Researcher: The target is a bacterial archease domain-containing protein, and the binder is a nanobody.

Target sequence: MSANIEPIDHDADAGFEITADSLPELFRAAALGMLDIILDRRKLESRTTRLVAVENESADLLLVDFLSEILSVVQGDRFGMFDIEMGEVTEKLAIAEVSGQRGIPMDAVKTEIKQVTYHQLKTEKNKTGQWVARVIFDL

Starting nanobody: EVQLVESGGGVVQPGGSLRLSCVASRILTDENEMAWYRQTPGNQRDWLATINGRGKPYYADSVKGRFTVSRDNAKNTVYLQMNSLRPEDTALYYCRDVNDNYWGQGTLVTVSS

Predicted structure:
Amino acid sequence: MSANIEPIDHDADAGFEITADSLPELFRAAALGMLDIILDRRKLESRTTRLVAVENESADLLLVDFLSEILSVVQGDRFGMFDIEMGEVTEKLAIAEVSGQRGIPMDAVKTEIKQVTYHQLKTEKNKTGQWVARVIFDL
Amino acid sequence: EVQLVESGGGVVQPGGSLRLSCVASRILTDENEMAWYRQTPGNQRDWLATINGRGKPYYADSVKGRFTVSRDNAKNTVYLQMNSLRPEDTALYYCRDVNDNYWGQGTLVTVSS
């Protein structure tokens, strides 16, 4: 088991907590969790790849930047994102290859996320050495 | 089909510099994301640097501050300026078009005294 994701029940917002054995697994699980809120990935194909790269000073800020960049690619560039493969991930750098298709079919759109928030943001190692993150989205 | 040709490799002493070039067989635009990797025998290819379509670079920690990636779309070329070279930088260096997943054949860099 490399990552576990648990939804957080929040009024008009959405979110989840993630426990993962490594930072790459944590980041991938967070991004796929966010994608599943906004897209029905079963209706997409992997035809092309893009790079997503972010840098920041801490794992918390890095995760927000990473998810915000993914969100921008999907909603801003209208990229039908199918899958994510993590490259190098440290507490200050995250690189990923995101695969999918140009354009998003109308029937693949589920929910629009307004932004990735800093609300209750947490990214840290727990006592068993696993990475734990909490992320809340503004719908 | 896109061809990528790396050049500029060679033998250099520790502390030296080399500039690698990667020439693409088609016009590079702001839709082309380009990257540099390297590989030593028996290991997977290691990511070194990426330059996105708008020219923003990202670097692996192992080369940050020593390597600079740049692009000249008018010449269909991506560059890797390598400074302060170390013996552990000895490798076969590859250029990659990430969007369409094309790789060059590589250019060898050897850093030895």

Where does it sit?

Modeller: On the target's beta strands, around L51 and A53, with charged residues nearby. Numbering is sequential along each chain, not an antibody scheme. All structures and binding effects here are computed, not measured in a laboratory.

Researcher: Binder E33 forms a salt bridge with target R50 and hydrogen-bonds to L51's backbone, while binder N99 bonds to target T48 and T49. Good or bad for binding: E to R at position 33 with N to D at 99?

Modeller: Very bad, by prediction. No reliable pose emerges. Arginine may repel target R50, though either replacement could be responsible. The starting design remains the reference.

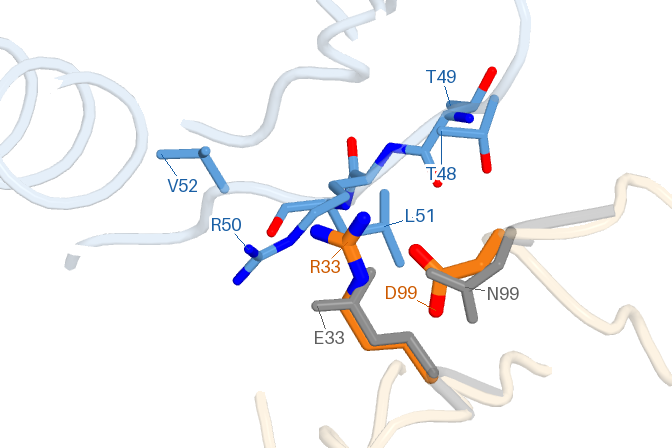
E to R at 33 and N to D at 99, overlaid on the earlier pose near target T48 to V52, with old side chains gray, new ones orange and target residues blue. Only one of the repeated predictions is pictured each time, with dashes for its possible hydrogen bonds; the discussion ignores those that don't recur across predictions.

Researcher: Binder Y58 lies against target A53 and E55, hydrogen-bonding to A53's backbone. How would Y to F at position 58 with E to D at 33 change engagement?

Modeller: Predicted engagement strengthens, making this the reference. D33 keeps the bond to target L51 but loses the salt bridge. F58 gives up its hydrogen bond and additionally touches target V54 and L93, so a nonpolar ring may suit that patch, though neither replacement is isolated.

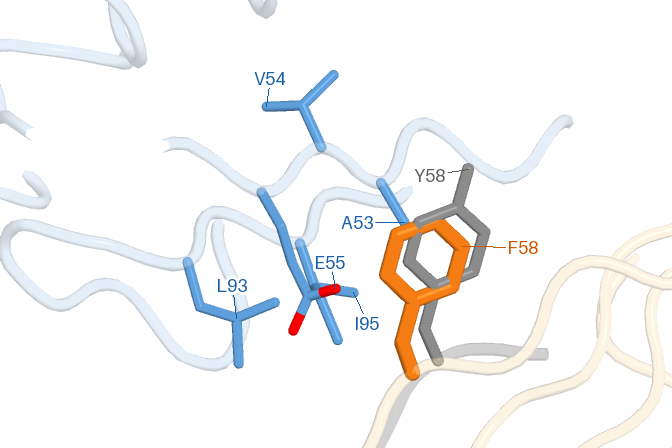
Y to F at 58, beside target A53, V54, E55 and L93.

Researcher: Binder V98 touches target L51 and E97. Is V to K at position 98 with F to V at 58 likely to make the binder stickier?

Modeller: No, likely far less sticky, with no dependable pose. Valine may underfill the ring's space, and lysine may sit poorly against target L51.

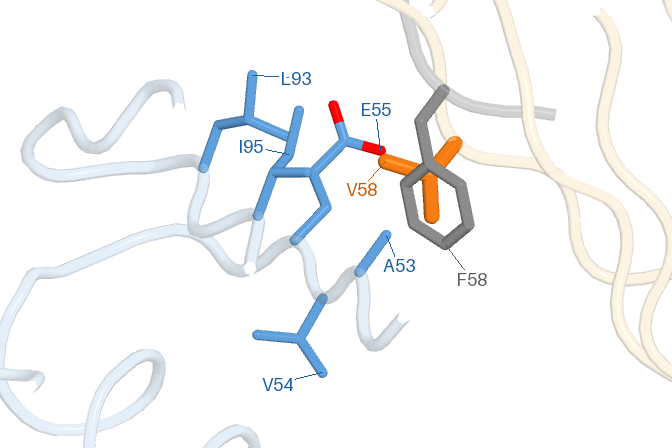
F to V at 58, beside target A53, V54, E55 and L93.

Researcher: In the reference, binder N99 hydrogen-bonds to target T49's backbone. Could N to T at position 99 with F to Y at 58 boost binding?

Modeller: No, it likely reduces binding. T99 bonds to target T49 backbone to backbone. Y58 regains its bond to target A53 but leaves V54 and L93, suggesting that packing may matter more here.

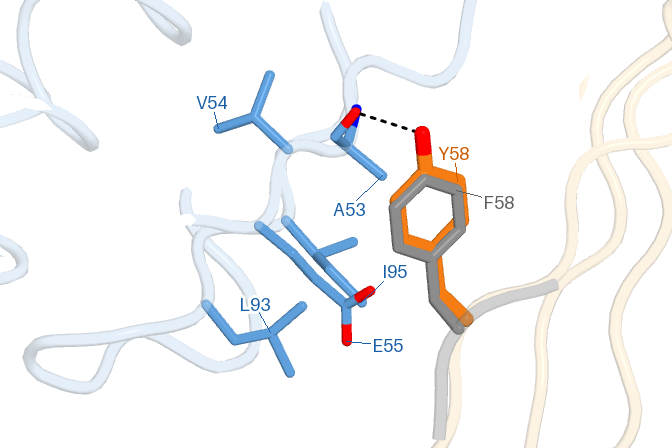
F to Y at 58, beside target A53, V54, E55 and L93.

Researcher: Binder D33 rests on target L51 and bonds to its backbone. Would D to Y at position 33 with F to Y at 58 outcompete the reference?

Modeller: No, it is predicted to lose heavily, and its placement is uncertain. Y58 holds a pose in other designs, so suspicion falls on the bulky ring replacing a small acid at 33.

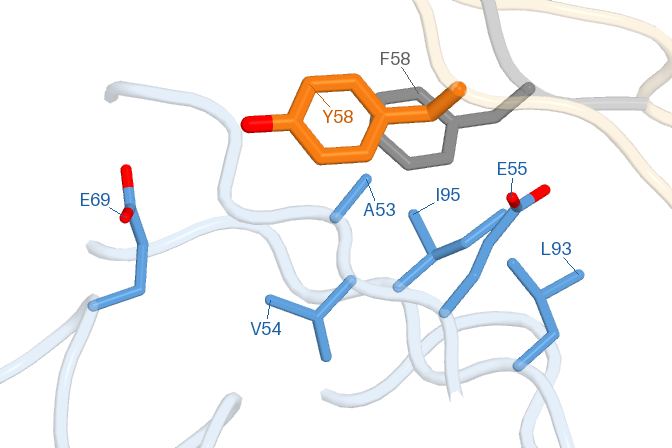
F to Y at 58, with target A53, V54, E55, E69 and L93.

Researcher: Binder R96 forms a salt bridge with target E97. Good or bad: R to V at position 96 with F to T at 58?

Modeller: Very bad in the prediction, which finds no convincing pose. Removing both a charge pair and an aromatic surface probably costs too much.

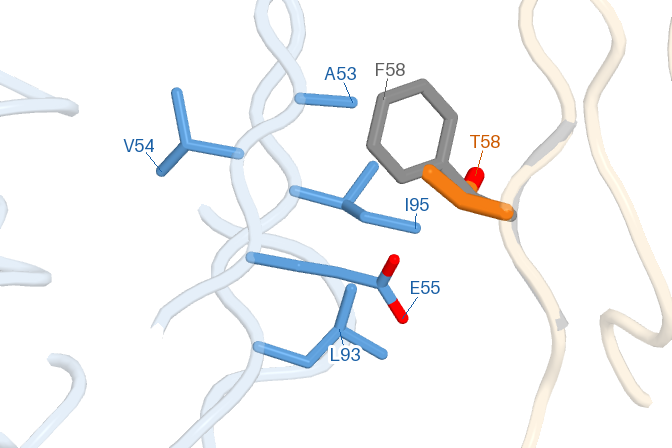
F to T at 58, overlaid on the earlier pose near target A53, V54, E55 and L93.

Researcher: Binder N52 only grazes target L51, and binder V98 meets L51 and E97. What do N to I at position 52 and V to A at 98 do to engagement?

Modeller: They strengthen predicted engagement, and both carry forward. I52 lies against target L51, V52 and A53, while A98 keeps only L51. The added hydrophobic contact is a plausible reason, though alanine may contribute.

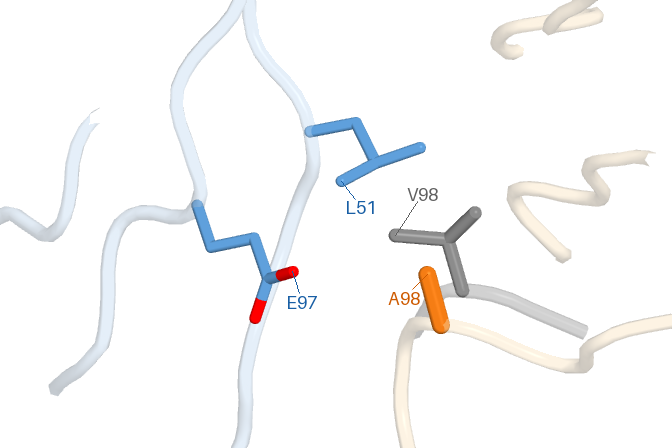
V to A at 98, beside target L51 and E97.

Researcher: Binder F58 now covers target A53, V54 and E55, next to I52's patch. Would I to N at position 52 with F to Y at 58 be stickier?

Modeller: No, likely much less sticky, with no trustworthy pose. Both make a nonpolar contact more polar. Yet the starting design holds a pose with both residues, so their surroundings probably matter.

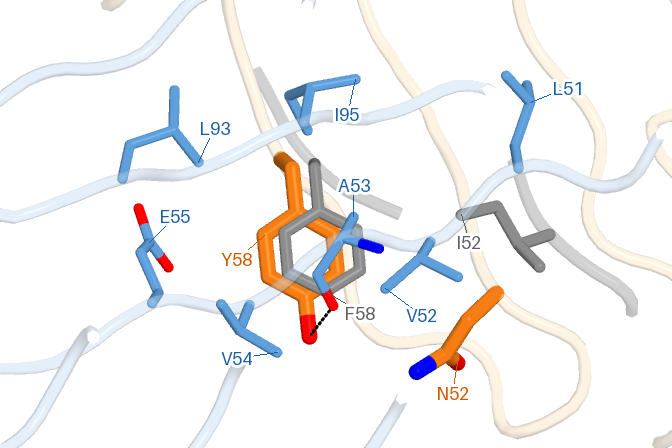
I to N at 52 and F to Y at 58, near target L51 to E55.

Researcher: Binder E31 forms a salt bridge with target R102. Could E to Y at position 31 with F to W at 58 improve binding?

Modeller: No, predicted binding falls sharply. Y31 finds no lasting contact, while W58 keeps the ring's contacts and adds target L93. The lost bridge may contribute, but the contacts hardly explain so large a drop.

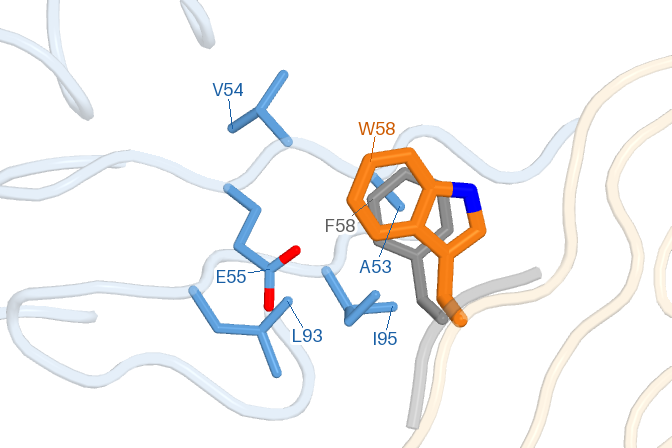
F to W at 58, beside target A53, V54, E55 and L93.

Researcher: Binder D33 still bonds to target L51's backbone. Would D to I at position 33 with F to V at 58 beat the reference?

Modeller: No, it would plausibly lose by a wide margin, and no clear pose forms. Isoleucine's side chain cannot hydrogen-bond, and valine again removes the ring; either could matter.

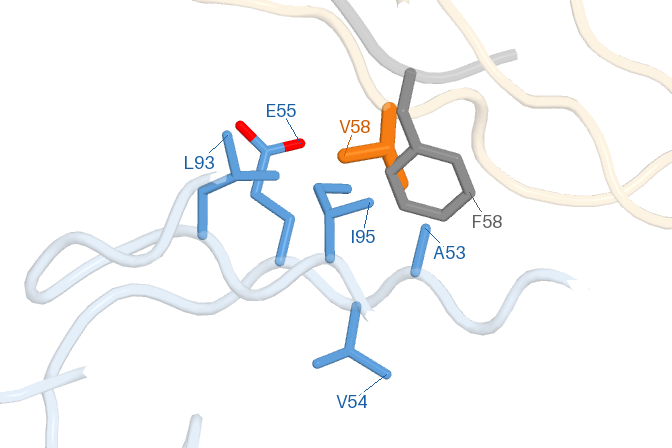
F to V at 58, near target A53, V54, E55 and L93.

Researcher: Binder E31 pairs with target R102, and binder I52 spans target L51 to A53. Good or bad: E to M at position 31 with I to V at 52?

Modeller: Bad, as modelled. M31 merely brushes target R50, and V52 reaches only L51. Both the lost charge pair and the reduced packing could contribute.

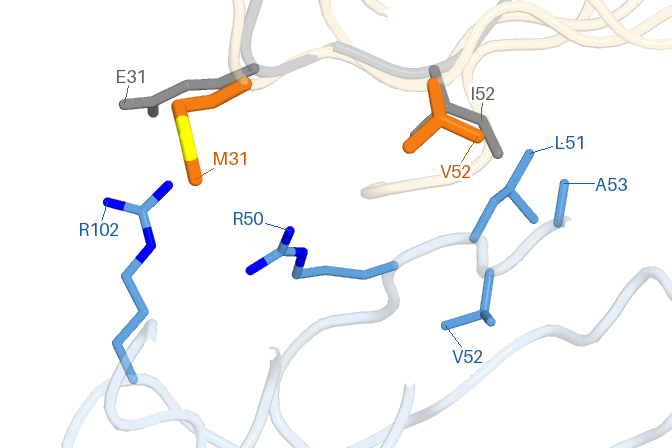
E to M at 31 and I to V at 52, near target R50 to A53 and R102.

Researcher: Binder T50 touches target L51, while binder P57 has no consistent contact. How would T to W at position 50 with P to K at 57 affect engagement?

Modeller: Predicted engagement strengthens greatly, and this becomes the reference. W50 spreads across target L51, A53, I95 and A96, and binder W47 gains a hydrogen bond to target E88. Binder E31 loses its bridge, so that looks dispensable here. The large ring covering neighbouring hydrophobic strands is the likely reason, although K57, still making no stable contact, could act indirectly.

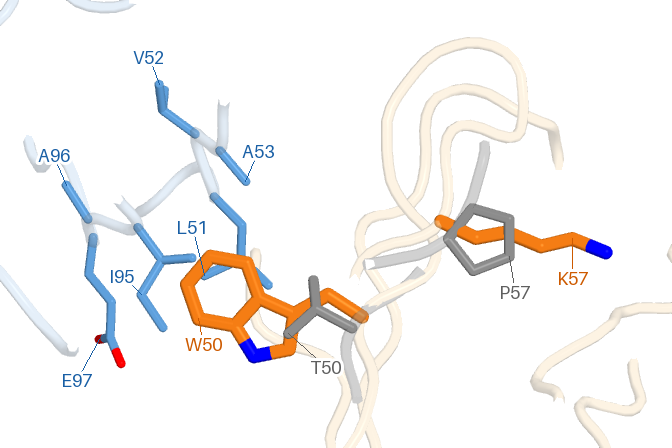
T to W at 50 and P to K at 57, near target L51, A53, I95 and A96.

Researcher: Binder I52 now touches only target L51, and binder Y59 skims target L93. Are I to M at position 52 and Y to Q at 59 likely to add stickiness?

Modeller: No, the design is likely less sticky. M52 reaches target L51, V52 and A53, and binder E31's bridge returns, but Q59 loses contact and binder W50 leaves A53. Methionine may be displacing the tryptophan.

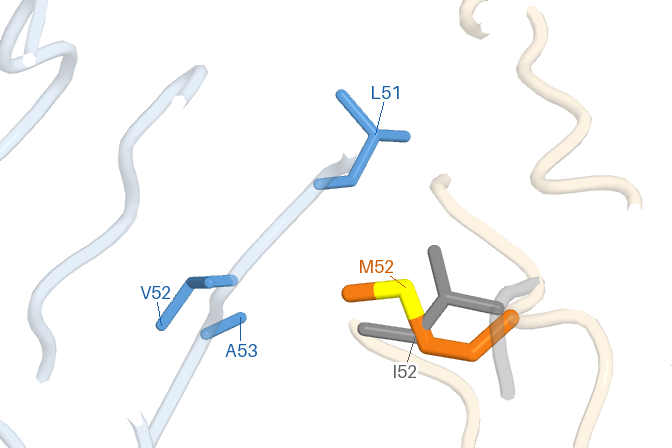
I to M at 52, beside target L51, V52 and A53.

Researcher: Binder W50 and F58 both lie against target A53. Could W to T at position 50 with F to Y at 58 boost binding?

Modeller: No, it likely reduces binding greatly. T50 scarcely reaches target L51, and binder W47's bond to target E88 disappears. Y58 keeps the ring's contacts, adds target L93 and bonds to A53, which points to losing tryptophan as the main cost.

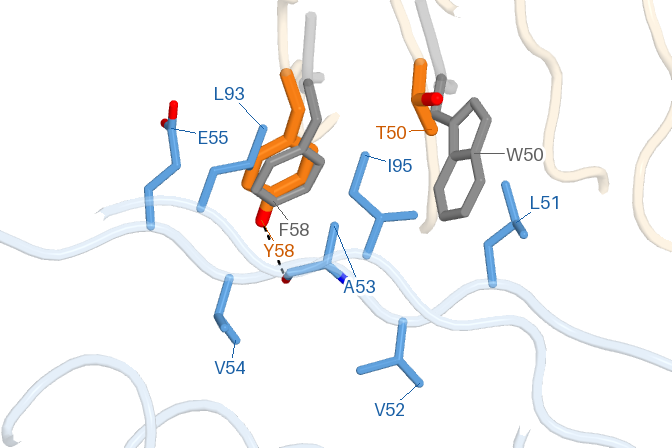
W to T at 50 and F to Y at 58, near target L51 to E55 and I95.

Researcher: Binder A35 lightly touches target L51, and binder F58 covers A53 to E55. Would A to S at position 35 with F to A at 58 outcompete the reference?

Modeller: No, it is expected to fall far behind. S35 makes no persistent contact, and A58 only grazes target A53. Binder W50 shifts from target A53 toward E97, and binder K56 bonds to A53's backbone, apparently without making up for the missing ring.

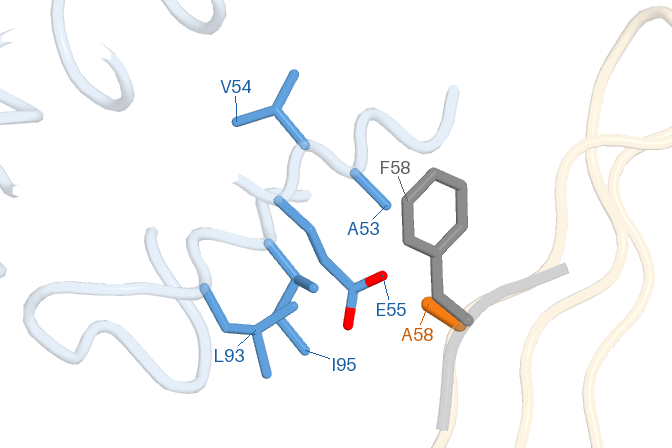
F to A at 58, beside target A53, V54, E55 and L93.

Researcher: Binder D100 just brushes target T48. Good or bad: D to E at position 100 with F to D at 58?

Modeller: Very bad, according to the prediction, with no settled pose. Aspartate at 58 probably sacrifices packing and repels target E55. The effect at 100 cannot be separated.

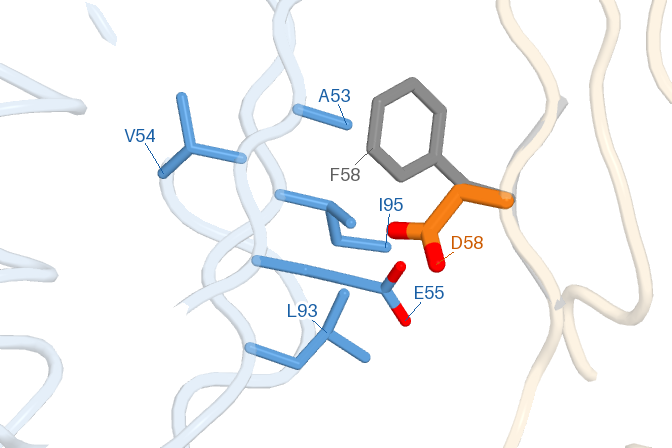
F to D at 58, overlaid on the earlier pose near target A53, V54, E55 and L93.

Researcher: Which design is best overall?

Modeller: The one carrying D33, W50, I52, K57, F58 and A98. It is predicted to bind far better than the start, with a confidently modelled interface.

Final sequence: EVQLVESGGGVVQPGGSLRLSCVASRILTDENDMAWYRQTPGNQRDWLAWIIGRGKKFYADSVKGRFTVSRDNAKNTVYLQMNSLRPEDTALYYCRDANDNYWGQGTLVTVSS

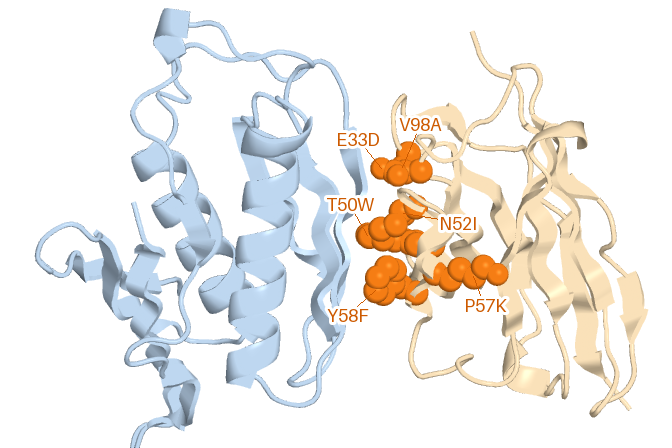
The final complex, with the target pale blue, the binder pale orange and side chains differing from the start as orange spheres.

Researcher: What does this target want from a binder?

Modeller: The predictions favor hydrophobic cover across its strands: a large aromatic at binder position 50 over target L51, A53, I95 and A96, phenylalanine at 58 over A53 to E55, isoleucine at 52 and alanine at 98 against L51, and framework W47 against L93 and I95.

Around that core, the favored design keeps a small acid at 33 and asparagine at 99 bonding to the target's backbone, with binder K64 and R96 pairing with target E55 and E97.

Since replacements come in pairs, individual credit remains an inference. Still, the predictions argue against shrinking 50, putting small or acidic residues at 58, placing bulky or positive ones at 33, or assuming that extra contacts alone improve a design.